Redesigning a minibinder against pyridoxine/pyridoxamine 5'-phosphate oxidase

The target was pyridoxine/pyridoxamine 5'-phosphate oxidase, an enzyme of vitamin B6 metabolism, from a Saprospiraceae bacterium. The site consisted mainly of an exposed beta strand, the loop following it and a neighbouring helix rich in charged side chains.

The target sequence: MDNLGDQRKNYLKNALSKEILSIDPIIQFERWYQDAEKAGIKEPNAMTLATVGKNGQPSARIVLLKGFGQKGFAFYTNYESKKGKNLLENPQAALVFWYQELERQIRIEGTVEKLNKDASMSYFHSRPKGSQISATASPQSQIITKDELVKRWDETSKQFEADTQLPLPDFWGGYVLKPTTIEFWQGRANRLHDRFLYTLSDDMTWHFDRLAP

The starting design, a 92-residue minibinder: MNERRVFLLKRDGEFYVVTGTPIENPDDPDVPLYENISFYLYDPEDEMFLILDNVPFDGFTPSDFEAHGFELLEDGLEFESVEDVIERFIRR

The two are predicted to dock like this:
Amino acid sequence: MDNLGDQRKNYLKNALSKEILSIDPIIQFERWYQDAEKAGIKEPNAMTLATVGKNGQPSARIVLLKGFGQKGFAFYTNYESKKGKNLLENPQAALVFWYQELERQIRIEGTVEKLNKDASMSYFHSRPKGSQISATASPQSQIITKDELVKRWDETSKQFEADTQLPLPDFWGGYVLKPTTIEFWQGRANRLHDRFLYTLSDDMTWHFDRLAP
Amino acid sequence: MNERRVFLLKRDGEFYVVTGTPIENPDDPDVPLYENISFYLYDPEDEMFLILDNVPFDGFTPSDFEAHGFELLEDGLEFESVEDVIERFIRR
């Protein structure tokens, strides 16, 4: 009995070539992001963020992509967290997306900048009030007991009980990673996987080449 | 391969995009439901799509959008990217 579902998944793992790829890697990223959404991948915006401080020790964790476009790749966090402290000391960072169901990986490298306060405020206020309370109350990456965390949450919630929105905390906001390289990796059944690396030139134009798998 | 649908929305001077893959509606075959939904706020200054976690819509008709204060500018578009919508309808 033929398995038509498996045949469709194999077609979705189509080969990459220079003819198919967009010359703009942000557009190419959007295409693969849409493919992940269409495939029903849960949290397609989940990504590994790798950071390093002055001591040279890499640190990585999952964060959620919250914006993408020509400026780069945005996420929001507590600036005083471990990742925030690392990025203050060293703005170099990397992002990795893994879409197992499509046998796809996206690797992004570049430097991070803080988003302006208006952008951070707009995003903060777009979140449910409970999420605003949680962000305000949490001293992210610090040692804390559960009872103390719950107490801080309750106090914050009570303080702003009558308000529909909380003020943006000074320690909370957005970063944008401005990419200098982006790699698209497509798994293939023959083990000759397609890898294409986009590199940003000094004149701010993108070039891309196939890499050996 | 199903084409995703795109809905371009406006509220309070800001542009929003909601996308989804149409599926059959067992209660009303003339009005599709949508799955795998994404919701964006477009920032024209930085040329970025902000991914919004809270999708308020129960359906994707003009009345559904208007119930939440959104004006539907363009409905049901077939496209390969959200950037394509911006090029066609916002950056003109």

All structures and effects on binding described here were computed, not measured in an experiment.

In the starting model, binder residues Glu47, Phe49 and Ile51 formed backbone hydrogen bonds with target Gln70, Phe68 and Lys66, pairing one strand with another. Nearby binder residues met Glu37 and Lys38 on the target helix. Each variant was built from, and compared with, the best design at that point, called the parent sequence.

The D46N/V82A variant was predicted to keep about the same affinity. Binder loop residue Asp46 had formed a salt bridge with target Lys71, which the neutral asparagine only grazed. Ala82, in the binder's second helix, gained a backbone hydrogen bond to target Glu30. The effects may have cancelled or both been small, and neither change was kept.

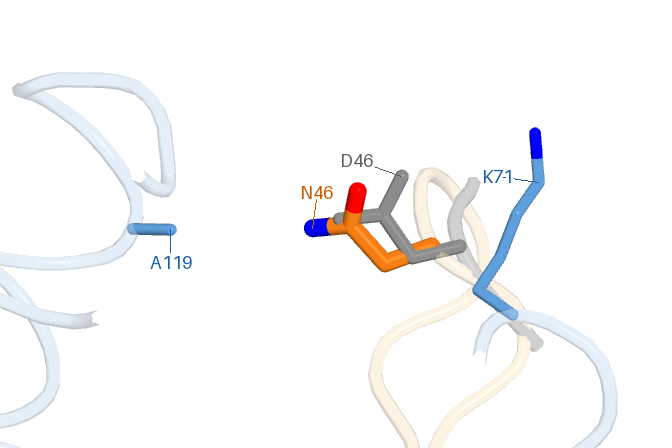
D46N near target Lys71 and Ala119, with the old side chain in gray, the new one in orange and target residues in blue. In every panel, a dashed line is a polar contact in that particular model; a bond that most other predictions lack is treated as absent in the text.

The M1W variant was judged equivalent to the parent sequence in modelled binding. The binder's first residue had rested against target Lys38, whereas tryptophan found no stable partner. Elsewhere, binder Thr19 gained a hydrogen bond to target Gln34, and binder Tyr40 lost one to target Glu37. The extra bulk offered no apparent benefit, and methionine stayed.

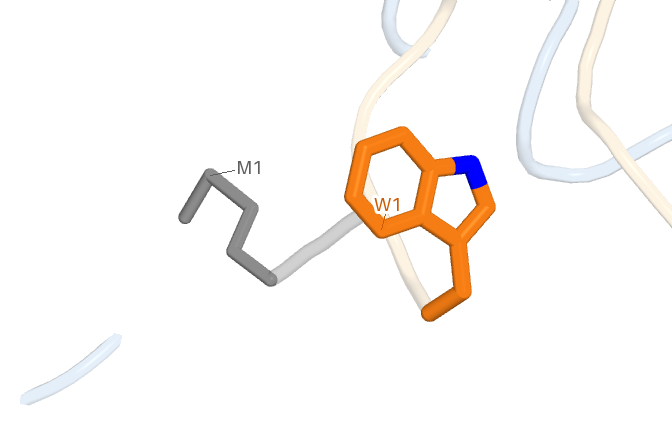
M1W, with the old binder laid onto the new pose and no target residue close enough to draw.

Y40R/F49K would probably compromise binding severely. In the binder's sheet, Tyr40 and Phe49 had both leaned on target Phe68, with Tyr40 also hydrogen-bonding to target Glu37. The variant could not be placed reliably on the target and was dropped. Two positive charges likely made poor neighbours for a nonpolar ring, though the damage could not be assigned to either alone.

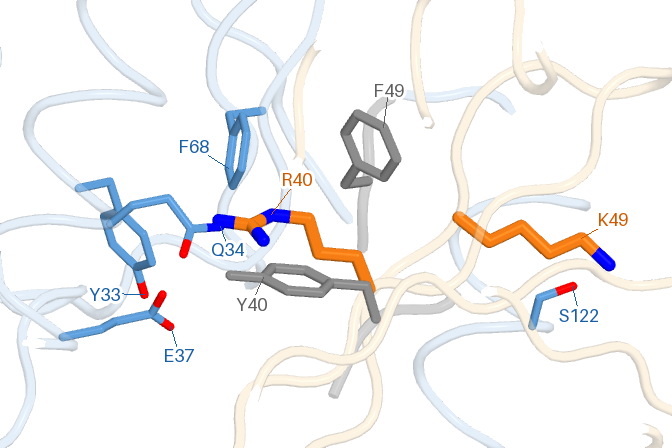
Y40R/F49K laid onto the earlier design's pose, with target Tyr33, Gln34, Glu37, Phe68 and Ser122.

R4K/D53E came out as a predicted loss for binding. Binder loop residue Arg4 had formed a salt bridge with target Glu37 and lain against Lys38, but lysine did neither. In another binder loop, Glu53 preserved the salt bridge that aspartate had made to target Lys66. That suggested the cost lay in losing arginine's longer reach and broad charged tip. Both changes were discarded.

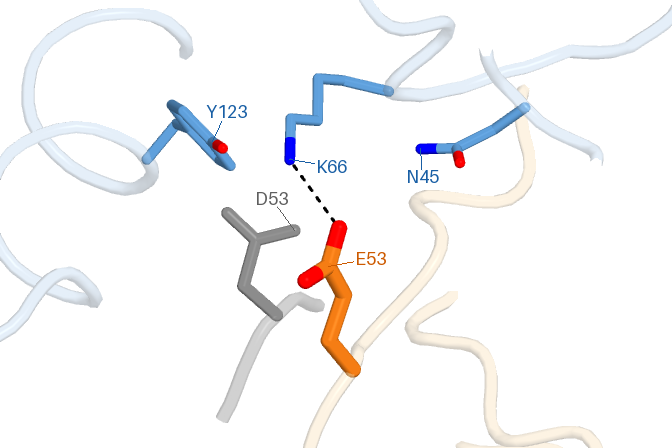
D53E beside target Asn45, Lys66 and Tyr123.

The N2G/D46N variant roughly held its computed affinity. Glycine at binder position 2 lost a backbone hydrogen bond to target Lys38, and binder Asn46 again gave up the salt bridge to target Lys71. Both loop contacts seemed dispensable in this setting, and the parent sequence stood.

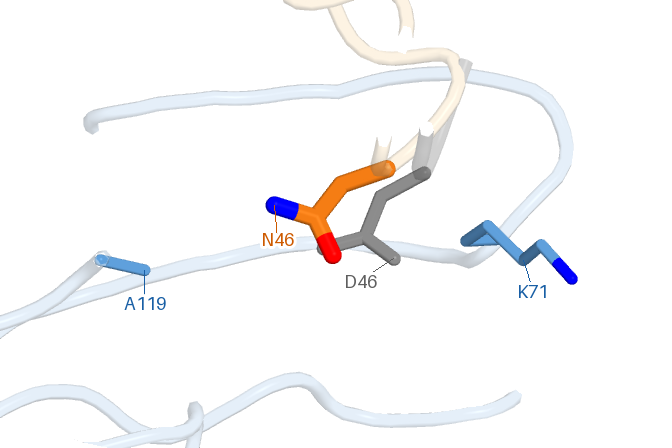
D46N with target Lys71 and Ala119.

L50E/D53T was judged worse than the parent sequence in predicted binding and was set aside. Binder strand position 50 made only glancing contact as either leucine or glutamate. Uncharged Thr53 could not keep the salt bridge to target Lys66, and the one between binder Arg4 and target Glu37 also disappeared. Losing those charge pairs plausibly outweighed a new hydrogen bond from binder Tyr40 to target Gln34.

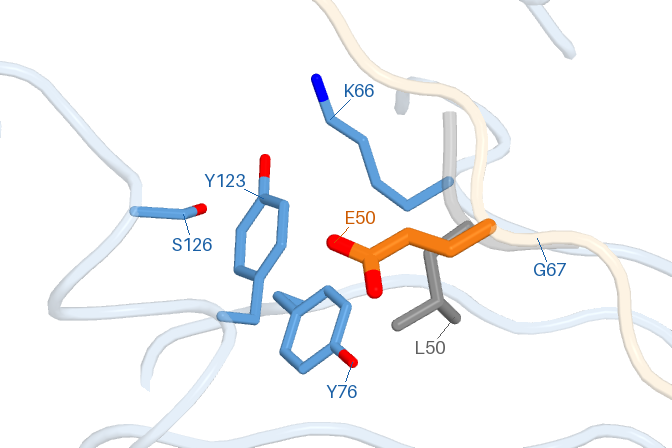
L50E near target Lys66, Gly67, Tyr76, Tyr123 and Ser126.

With I51Q/V82N, binding was expected to be badly compromised. Binder Ile51 had nestled against target Leu65, Lys66 and Phe68 along the paired strands, while binder Val82 had hardly reached the target helix. No trustworthy complex emerged, and the variant was dropped. Putting a polar amide in place of a well-packed isoleucine was the likelier cause.

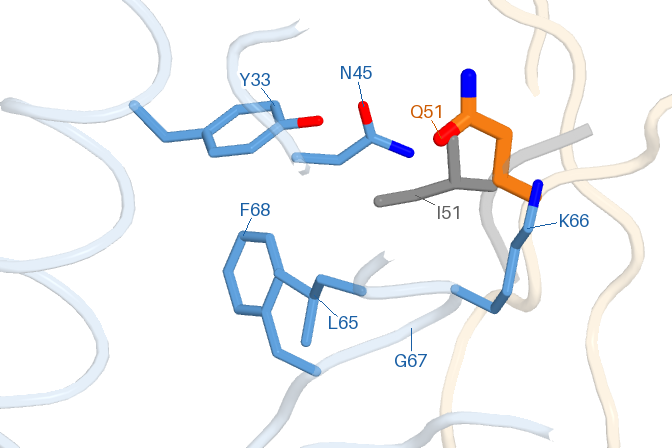
I51Q among target Tyr33, Asn45, Leu65, Lys66, Gly67 and Phe68.

D53K/F79Y amounted to a loss in modelled binding. Binder Lys53 replaced an attraction to target Lys66 with a like charge. Tyr79, on the binder's second helix, gained a hydrogen bond to target Glu30 and contact with Gln34, but binder Arg4 and Tyr40 lost their polar links to target Glu37. The new contacts apparently could not compensate, and neither change was retained.

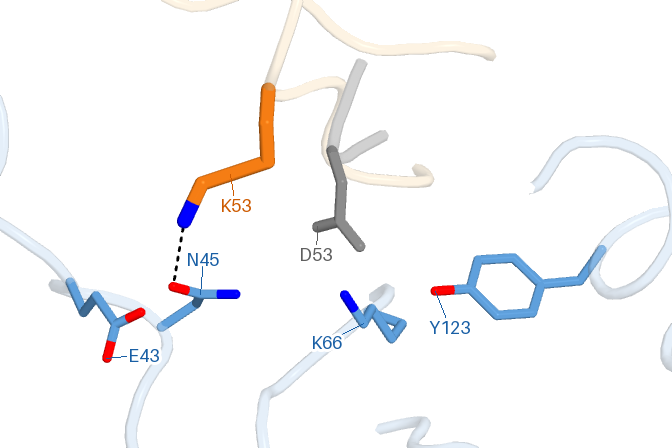
D53K near target Glu43, Asn45, Lys66 and Tyr123.

The E47Y/D53V variant was predicted to lose affinity. Binder position 47 held target Gln70 through a backbone hydrogen bond, which tyrosine preserved. Nonpolar Val53, however, gave up the salt bridge to target Lys66, making it the more likely culprit. The parent sequence was unchanged.

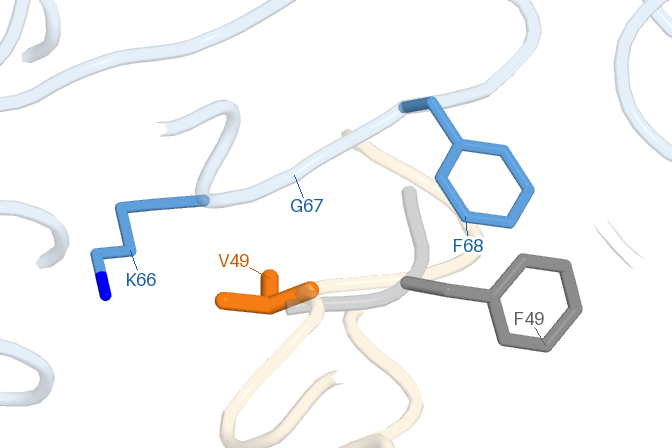
F49V laid onto the earlier design's pose, with target Lys66, Gly67 and Phe68.

That order needs correcting by one step, because the preceding variant was F49V/E80L, whose computed binding was judged far worse. Binder Phe49 had lain against target Phe68, while binder Glu80 had only skimmed target Arg31 and Gln34. The variant had no dependable placement and was discarded. Valine suits a strand, but was probably too small to replace the ring.

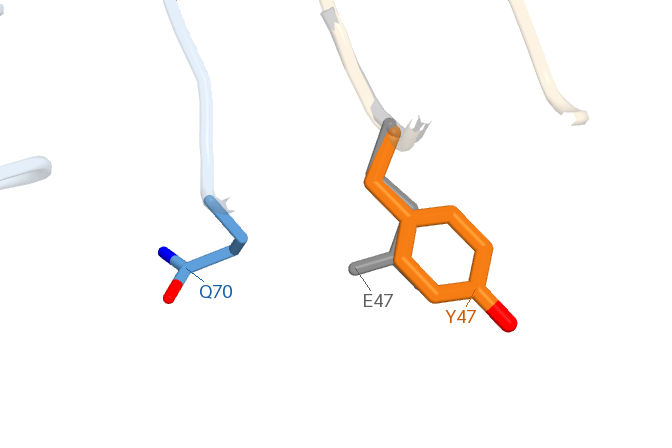
E47Y beside target Gln70.

N36R would probably improve binding. In this binder loop, asparagine had hydrogen-bonded to the backbone of target Lys38. Arginine kept that bond and also reached target Gly40. A long, positive side chain may suit the end of this helix, where backbone carbonyls are exposed. Binder Arg4 and Thr19 gained contacts with target Gln34, while binder Arg4 and Tyr40 lost polar links to Glu37, so the effect was not purely local. This variant became the parent sequence.

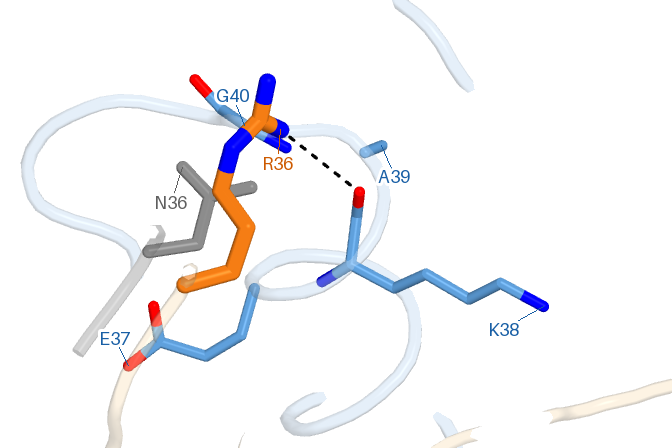
N36R with target Glu37, Lys38, Ala39 and Gly40.

D46N/E83R was a predicted gain for binding. Binder Glu83 had sat near the like-charged target Glu30, and arginine turned that pairing into a salt bridge. Binder Asn46 traded its salt bridge with target Lys71 for hydrogen bonds, including one between backbones, and binder Arg4 regained its bridge to target Glu37. Earlier variants containing D46N had been neutral, which pointed toward Arg83, but Asn46 behaved differently here and may have contributed. Both changes were carried forward.

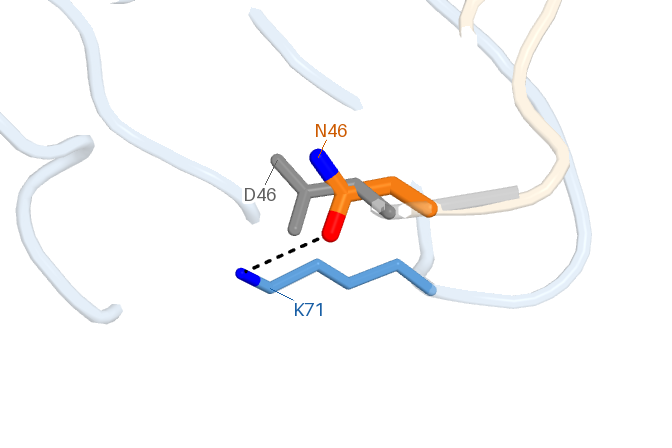
D46N beside target Lys71.

The R4N/R36Y variant lost computed affinity and was not kept. Binder Asn4, shorter and uncharged, gave up arginine's hold on target Glu37 and Lys38. Binder Arg36 had by now been bonding to the backbone of target Glu37, and tyrosine made no lasting contact. Either change could have loosened the grip on the helix.

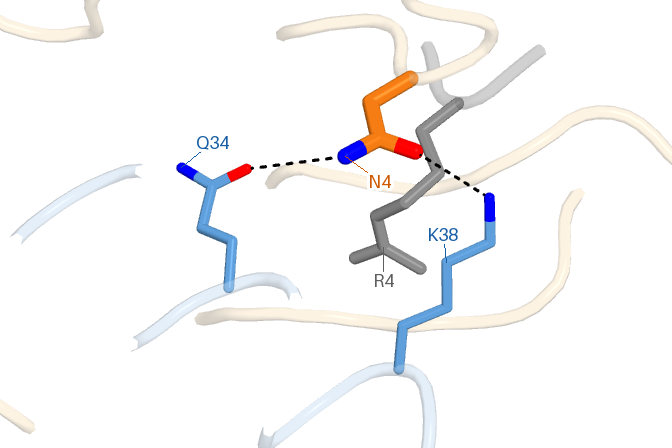
R4N with target Gln34 and Lys38, the old binder laid onto the new pose.

R4Q/F79Y was judged worse than the parent sequence in modelled binding. Binder Gln4 hydrogen-bonded to target Gln34 in place of the salt bridge to Glu37. Binder Phe79 had settled against target Glu30, Gln34 and Phe68, but tyrosine kept only Gln34. The missing charge, the added hydroxyl or both may have been responsible, and the changes were dropped.

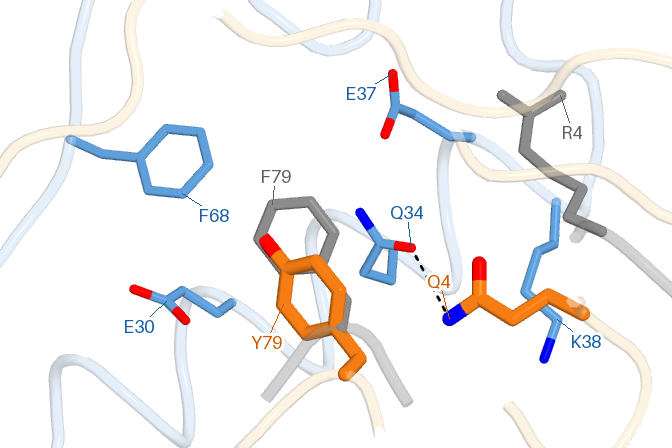
R4Q/F79Y near target Glu30, Gln34, Glu37, Lys38 and Phe68.

F49I was expected to compromise binding severely. Binder Phe49 had met target Phe68 through both packing and a backbone hydrogen bond, and with isoleucine no reliable complex was found. This lone change isolated the position: being hydrophobic was not enough, and the ring's size or flat shape probably mattered. Phenylalanine stayed.

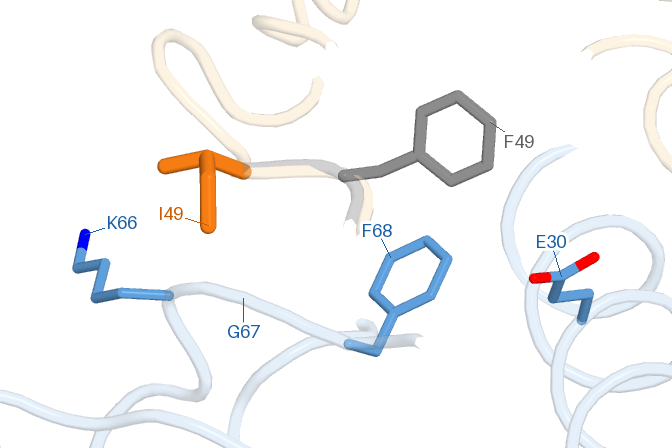
F49I laid onto the earlier design's pose, with target Glu30, Lys66, Gly67 and Phe68.

N54D looked like a non-event for predicted binding. This binder loop position only brushed target Ser126 with either side chain, so the added charge had no evident partner. The change was not adopted.

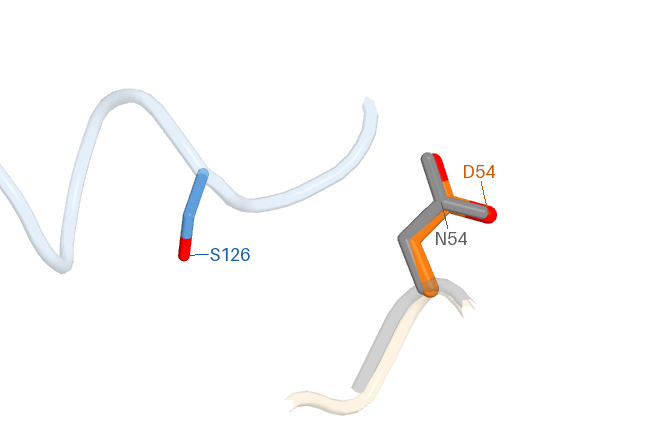
N54D beside target Ser126.

The best design overall carried N36R/D46N/E83R and was predicted to bind far better than the start.

Its sequence: MNERRVFLLKRDGEFYVVTGTPIENPDDPDVPLYERISFYLYDPENEMFLILDNVPFDGFTPSDFEAHGFELLEDGLEFESVRDVIERFIRR

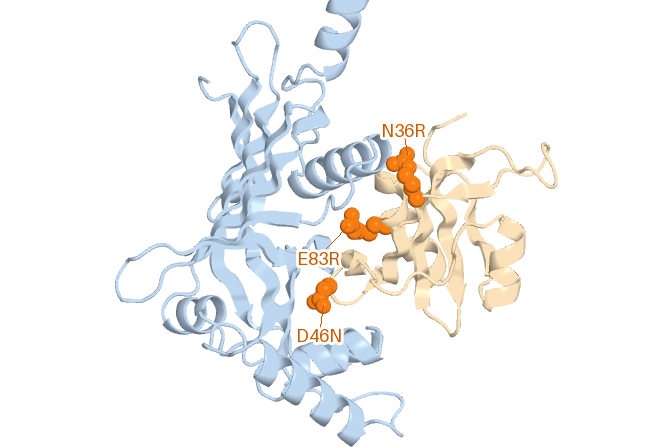
The whole final complex, with the target in pale blue, the binder in pale orange and side chains that differ from the start as orange spheres.

The predictions favored a binder strand paired with the target backbone from Lys66 to Lys71, with binder Tyr40, Phe49, Ile51 and Phe79 gathered around target Phe68. The evidence was clearest for phenylalanine at 49. Variants that put charged, polar or smaller side chains at 40, 49 or 51 fared worst.

Around that core, they favored complementary charges: binder Arg4 for target Glu37, Asp53 for target Lys66 and Arg83 for target Glu30, although each was tested only alongside another change. Binder Arg36 helped on its own at the end of the target helix, and binder Asn46 could hydrogen-bond to target Lys71. The things to avoid were disturbing the nonpolar core, giving up Arg4 or Asp53, and facing a target charge with one of the same sign.